# Side-chain swaps in a minibinder against a PepSY-like protein

The target is a putative beta-lactamase-inhibitor-like PepSY-like domain-containing protein from Cytophagales.

Target sequence: MKASKQQKNREEQLFVSDAVLLTFRQLFPELDLSKVTWSWEVPYKIYEAEFEADDKEYEVEIAVTGQHILTEIEIESDQLPEAVRKSMRKTYPNQSVDEIERVEYSNGLVYYEIELEKGEKTREVFYREDGLFIGESEHF

Starting binder sequence: EISFRFARDRDDEDALVEELFVLFRVFRKEYREGDDDIDEDLVRKAAILLNKIKRNRGIDPGLDKSVEEIKQFTYEELLIFMHELTLAILAQ

The two are predicted to dock like this:
Amino acid sequence: MKASKQQKNREEQLFVSDAVLLTFRQLFPELDLSKVTWSWEVPYKIYEAEFEADDKEYEVEIAVTGQHILTEIEIESDQLPEAVRKSMRKTYPNQSVDEIERVEYSNGLVYYEIELEKGEKTREVFYREDGLFIGESEHF
Amino acid sequence: EISFRFARDRDDEDALVEELFVLFRVFRKEYREGDDDIDEDLVRKAAILLNKIKRNRGIDPGLDKSVEEIKQFTYEELLIFMHELTLAILAQ
């Protein structure tokens, strides 16, 4: 058994510090906090807030110090920028889309993470908003 | 087992930051899935990227690690280092 694989990274009932809550409230001032599920990732101690808004799944990452890192939004394929969809289909014409996330960093950087599947192979591809390919990872 | 590649011919500072952010998410995902065995070539590429970013942006010398030092990191040490570098970039 390996501690690095443990569900301890998803512990329920984590106490969320005042600094993290302040940042989250500033980002989402009208959201009912009772609908937010908190977790954190060790060893780097990133707090993660998960919730649904506007029929979309959100994940917000905030450092233990209260620094906002990113907001991740699960979207449908028809919500991909046209430039991204065209670039992706040119490179991966025969792979199905399993999941798409728009990732927005606190410094304004945005990219799309797209999970593609063909047979037993899955891969994640990363695109800038304008359709420029950033990179890919493939898992066997 | 995982393999990774970045777009070719992207060497400006914005591209290096994108690559760091993407690579950190990939490493985090593999760590959460229990994969402790990272390809040595991927570690070397990550180290080169991190050094380029540090040189280009003037990041805190406390984050100044050589390729050889980064290659000695455990997976957890690498993730902590990438997290700290990410925060430093976002704070600029």

All structures and outcomes here are computed predictions, and none is measured.

## F21Y and R32Y

The F21Y/R32Y variant is thought to leave the binder far less able to bind the target, so the starting sequence remains the working design. In the binder's first helix, Y21 keeps the phenylalanine's contacts with target Y105 and L109. Y32 touches target E41 and Y44 but loses the arginine's salt bridge to E41. That lost charge or the added hydroxyl at 21 may contribute, but the contacts do not explain so large a drop.

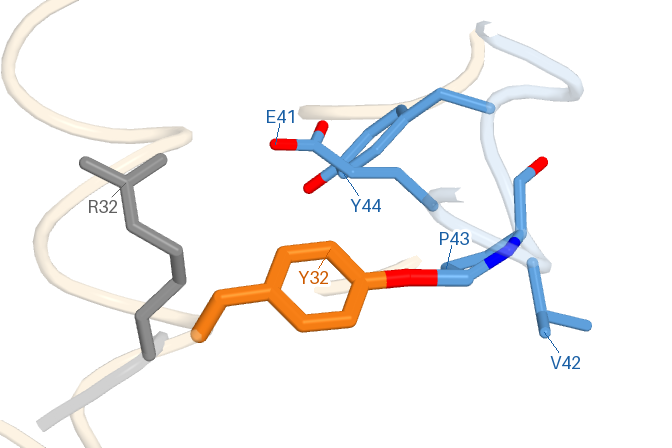
R32Y near target E41, P43 and Y44, with the old side chain gray, the new one orange and target residues blue. These views use one predicted model apiece and draw its polar contacts as dashes; the text goes by what most predictions agree on, which may be fewer bonds.

## E1M and F81Y

E1M with F81Y is a predicted gain for binding, and this variant becomes the working design. Position 1, in the binder's strand, keeps its backbone hydrogen bond to target F140, while position 81, in the fourth helix, has no lasting target contact either way. Binder S3 and R5 gain hydrogen bonds to the target's E138 backbone and Y92, respectively. Removing a negative charge near this acidic target may help, though neither swap is isolated.

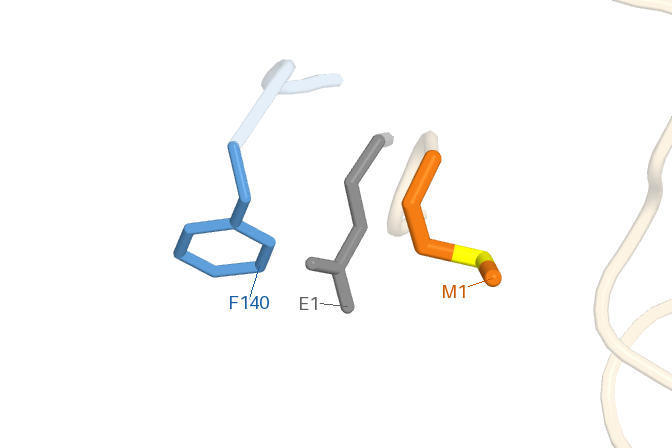
E1M beside target F140.

## I2V and F21L

I2V with F21L probably makes no difference to binding, and neither is kept. The shorter strand residue V2 rests against target H139 instead of S137. L21 still meets target Y105 and L109, suggesting that this hydrophobic contact needs no aromatic ring.

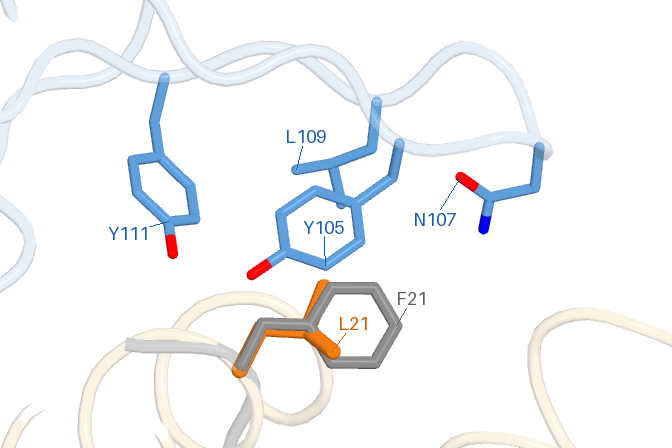
F21L near target Y105 and L109.

## D9N and F21L

Binding-wise, the D9N/F21L variant is predicted to be unchanged, and it is set aside. Binder loop position 9 makes no persistent target contact, charged or neutral. L21 again covers target Y105 and L109.

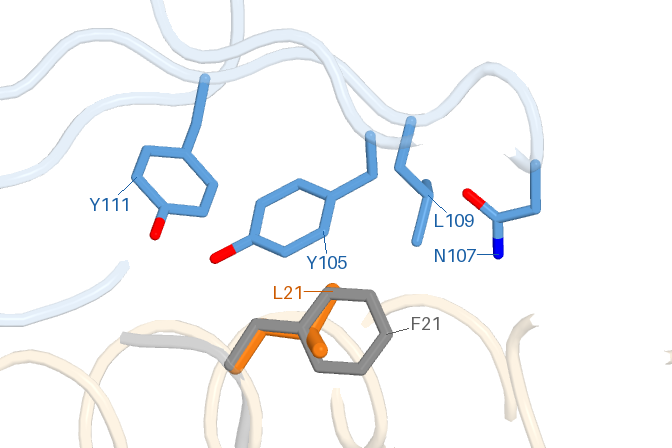
F21L with target Y105, N107, L109 and Y111.

## F21L and K29R

Modeled here is F21L with K29R, which appears to leave binding unaffected and is not retained. L21 preserves the same contacts. In the first helix, R29 trades the lysine's salt bridge to target E124 for one to E113, plausibly an even exchange.

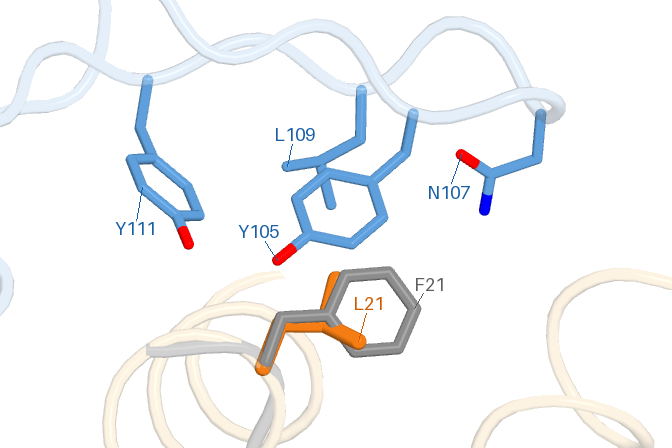
F21L alongside target Y105 and L109.

## R10E and H83N

When R10E and H83N enter the working design, predicted binding holds steady, and neither is adopted. In the binder's loop, E10 removes a positive charge near target R128 but also loses contact with L132, changes that may offset each other. In the fourth helix, N83 reproduces the histidine's hydrogen bond to the target's Y44 backbone and its contacts with Y44 and I46.

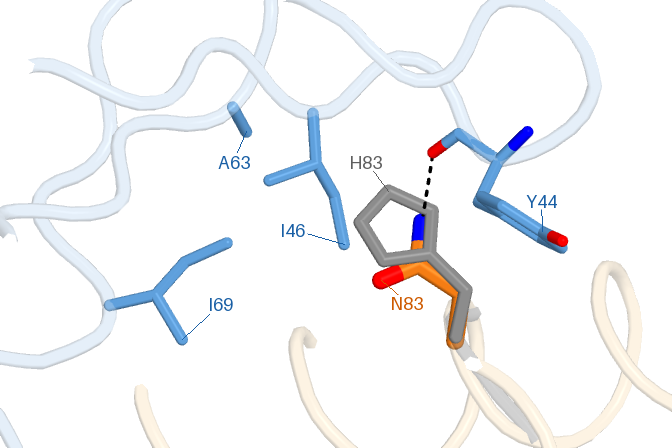
H83N near target Y44 and I46.

## A7W and A15E

The A7W/A15E variant is thought to be less able to bind the target and is dropped. In the loop, W7 keeps the backbone hydrogen bond to target I134 but leans on L132 rather than F133 and I134. In the first helix, E15 turns a glancing contact with target R128 into a salt bridge. Binder S3 and R5 lose their recently gained hydrogen bonds, so the bulky tryptophan may disturb the adjoining strand.

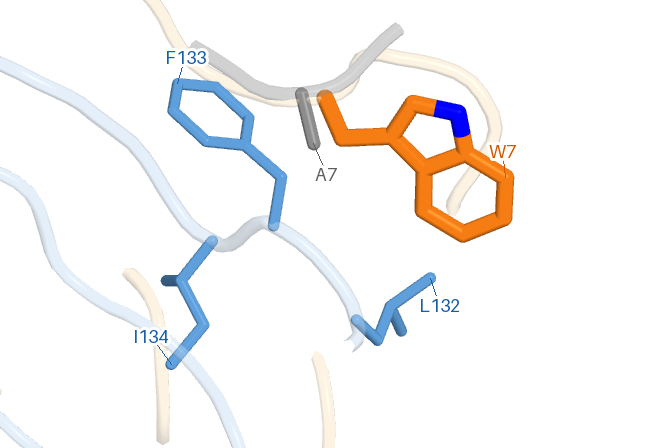
A7W beside target L132, F133 and I134.

## E30R and R32H

E30R with R32H, both in the first helix, is computed to be binding-neutral and is not kept. R30 moves the glutamate's hydrogen bond from target H139 to S137. H32 replaces the salt bridge to target E41 with hydrogen bonds to E41 and Y44, suggesting that full charge is optional here. The binder's strand also loses its backbone pairing with target E138 and F140, without evident net cost.

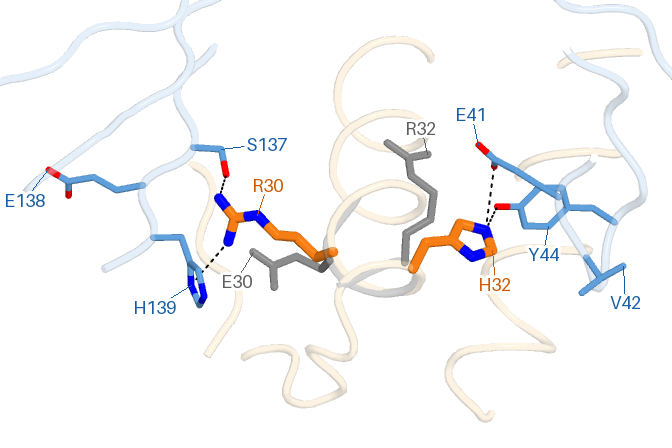
R32H and E30R with target E41, Y44, S137 and H139.

## F24Q and V26A

F24Q with V26A probably has no effect on binding, and the working design stands. Q24 gives up the phenylalanine's contact with target I46, while A26 loses target F126 and only grazes S137. These first-helix contacts seem dispensable, although a new hydrogen bond from binder R28 to target Y44 may compensate.

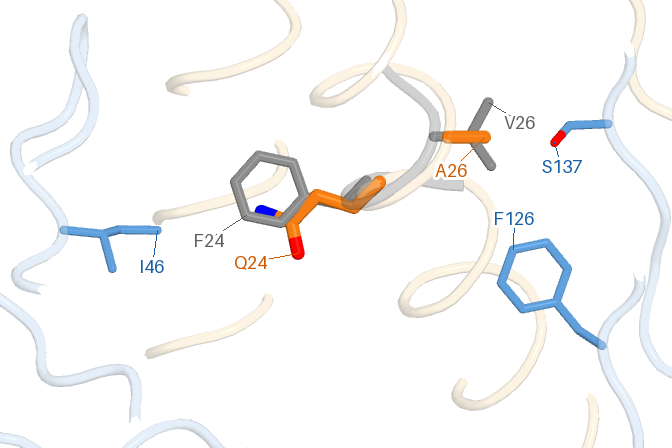
V26A and F24Q near target I46, F126 and S137.

## E18L and V22A

In predicted binding, the E18L/V22A variant is improved, and it becomes the working design. In the first helix, L18 forfeits the glutamate's salt bridge to target R128 but nestles against L109, V110, Y111, R128 and I134. A turn away, A22 keeps target Y111 and F126 while releasing I134. Leucine likely suits this largely hydrophobic patch better than a carboxylate, and alanine may make room for it, but their contributions cannot be separated.

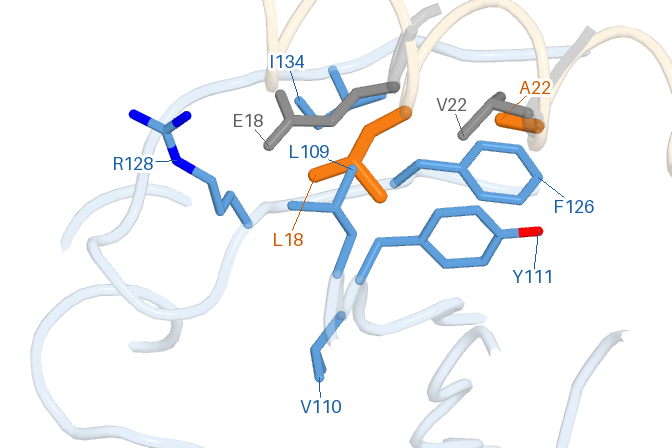
E18L and V22A against target L109, V110, Y111, F126, R128 and I134.

## R25H and R32K

This model carries R25H and R32K, which appear to leave binding unaffected and are not adopted. In the first helix, H25 gives up salt bridges to target E61 and E72, instead hydrogen-bonding to E113 and touching F126. K32 preserves the salt bridge to target E41, as expected of another cation.

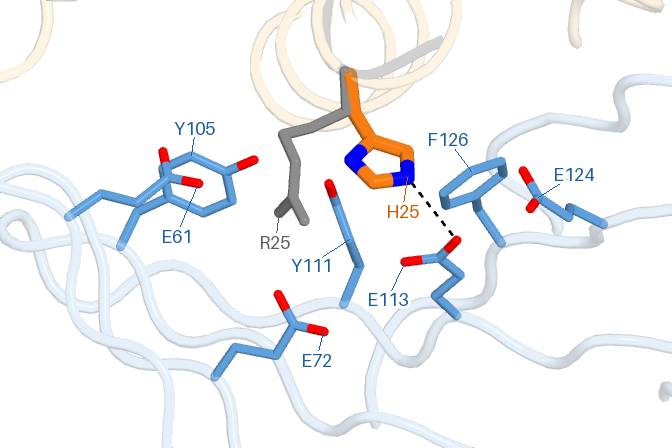
R25H among target E61, E72, E113 and F126.

## I2V and R25H

With I2V and R25H introduced, computed binding holds steady, so the working design stays. V2 only brushes the target's S137 to F140 stretch, where isoleucine makes closer contact. H25 again moves to target E113 and F126, which may offset its lost salt bridges.

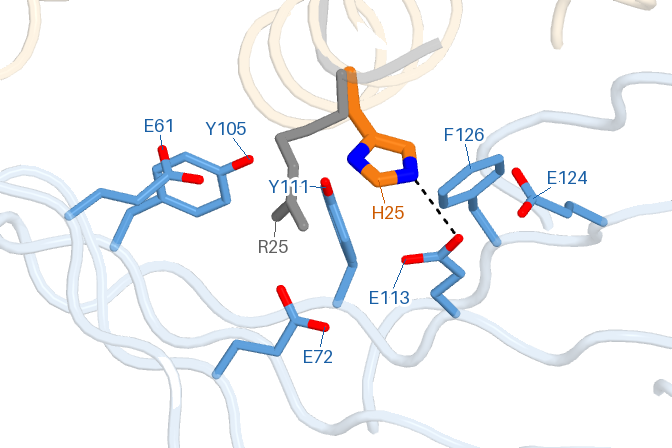
R25H with target E61, E72, E113 and F126.

## F4L and R10F

The F4L/R10F variant is expected to bind the target less well and is discarded. In the strand, F4 lies across target G135, E136 and S137, whereas L4 reaches only S137. F10 gains contacts with target L132 and I134, where the arginine now has none. A broad ring may cover the surface over target G135 better than leucine, though R10F could share the cost.

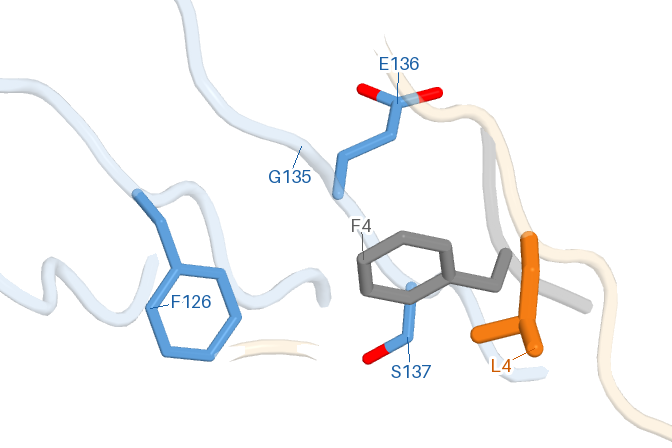
F4L over target G135, E136 and S137.

## D9N and R25H

D9N with R25H is binding-neutral in the prediction and is not carried forward. N9 gains a hydrogen bond to the target's F133 backbone, and H25 repeats its switch from target E61 and E72 to E113 and F126. Position 25 seems to accept either set of partners.

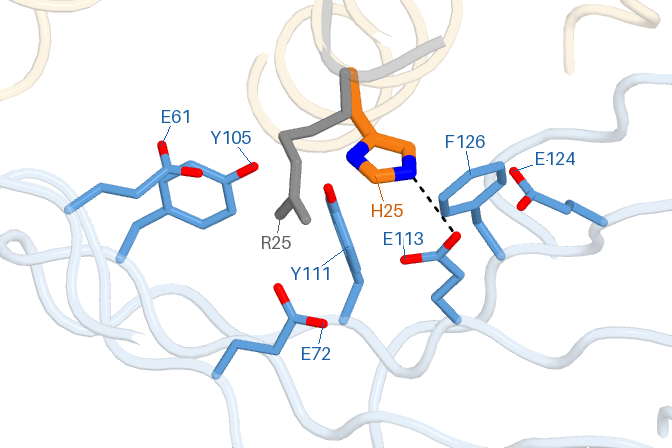
R25H near target E61, E72, E113 and F126.

## A7G and I80V

A7G with I80V probably leaves binding as it is, and neither is kept. G7 loses contact with target F133 but restores the backbone hydrogen bond to I134, absent since E18L/V22A. In the fourth helix, V80 touches target P43, where isoleucine only skims V42. Position 7 apparently tolerates shrinking more readily than added bulk.

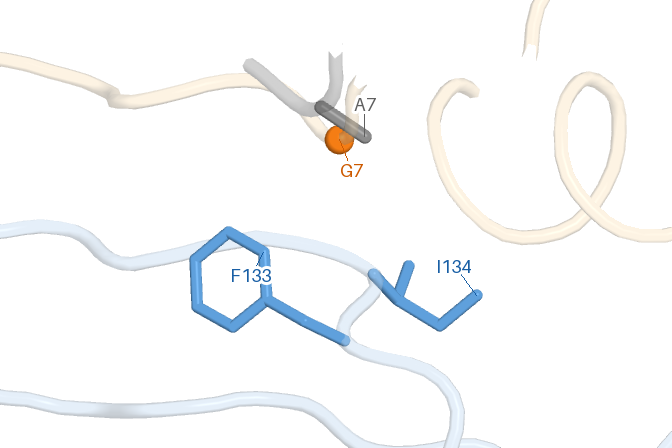
A7G beside target F133 and I134.

## D9N and K29R

Binding-wise, the D9N/K29R variant is modeled as unchanged and is set aside. N9 touches target L132 and hydrogen-bonds to the F133 backbone. R29 forms salt bridges with target E113 and E124, whereas the lysine now scarcely reaches E124. These added polar contacts may do little more than replace interactions with water.

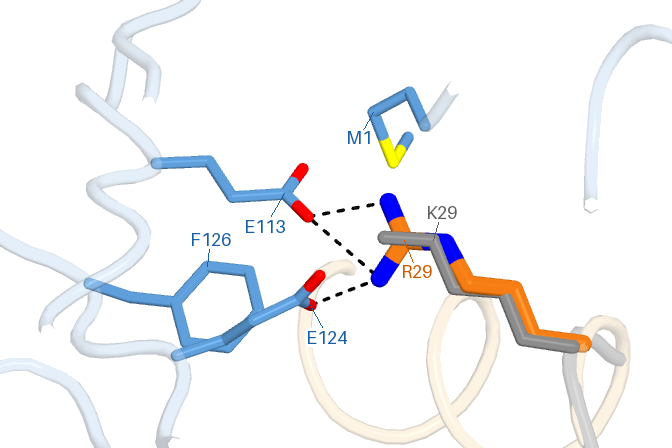
K29R near target E113 and E124.

## F21S and L90T

The swaps modeled here are F21S and L90T, which appear to impair binding and are not retained. S21 hydrogen-bonds to target Y105 and touches Y111. In the fourth helix, T90 exchanges the leucine's contacts with target I69 and N107 for a hydrogen bond to Q67. Small polar side chains likely replace hydrophobic bulk poorly, at either position or both.

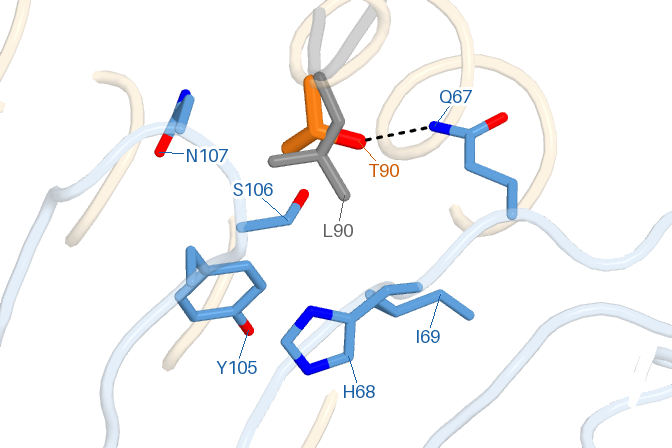
L90T near target Q67, I69 and N107.

## What the predictions favor

The best design carries E1M, F81Y, E18L and V22A. Its interface is confidently modeled, and it is predicted to bind better than the start.

Final binder sequence: MISFRFARDRDDEDALVLELFALFRVFRKEYREGDDDIDEDLVRKAAILLNKIKRNRGIDPGLDKSVEEIKQFTYEELLIYMHELTLAILAQ

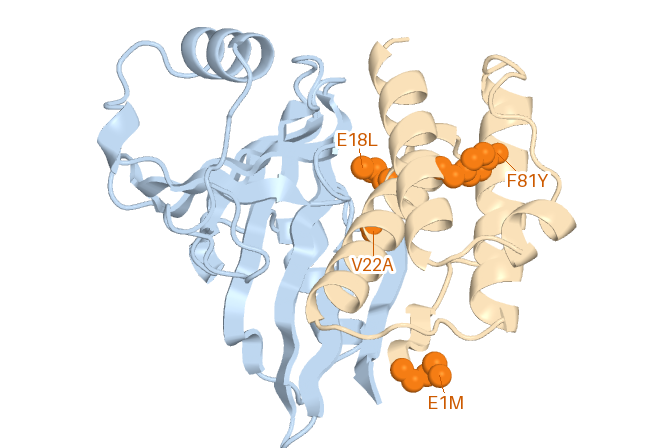
The final complex, with the target pale blue, the binder pale orange and side chains that differ from the start as orange spheres.

The predictions favor a binder strand running along target G135 to F140, with an aromatic residue at 4 and a small one at 7. Binder R5, never swapped, pairs with target E136. The first helix does best with leucine at 18 and alanine at 22, against the patch around target L109, Y111, F126 and I134, and accepts phenylalanine or leucine at 21 beside Y105. In the fourth helix, leucines at 87 and 90 cover target I69, although 87 is untested.

Basic or hydrogen-bonding side chains at binder positions 25, 29 and 32 suit the target's glutamates, alongside the untested R28, but exchanging them brings no predicted gain. The combinations to avoid are tyrosines at 21 and 32 above all, then A7W with A15E, F4L with R10F, and small polar residues at 21 and 90. Because every swap comes in a pair, these preferences for single positions remain inferences.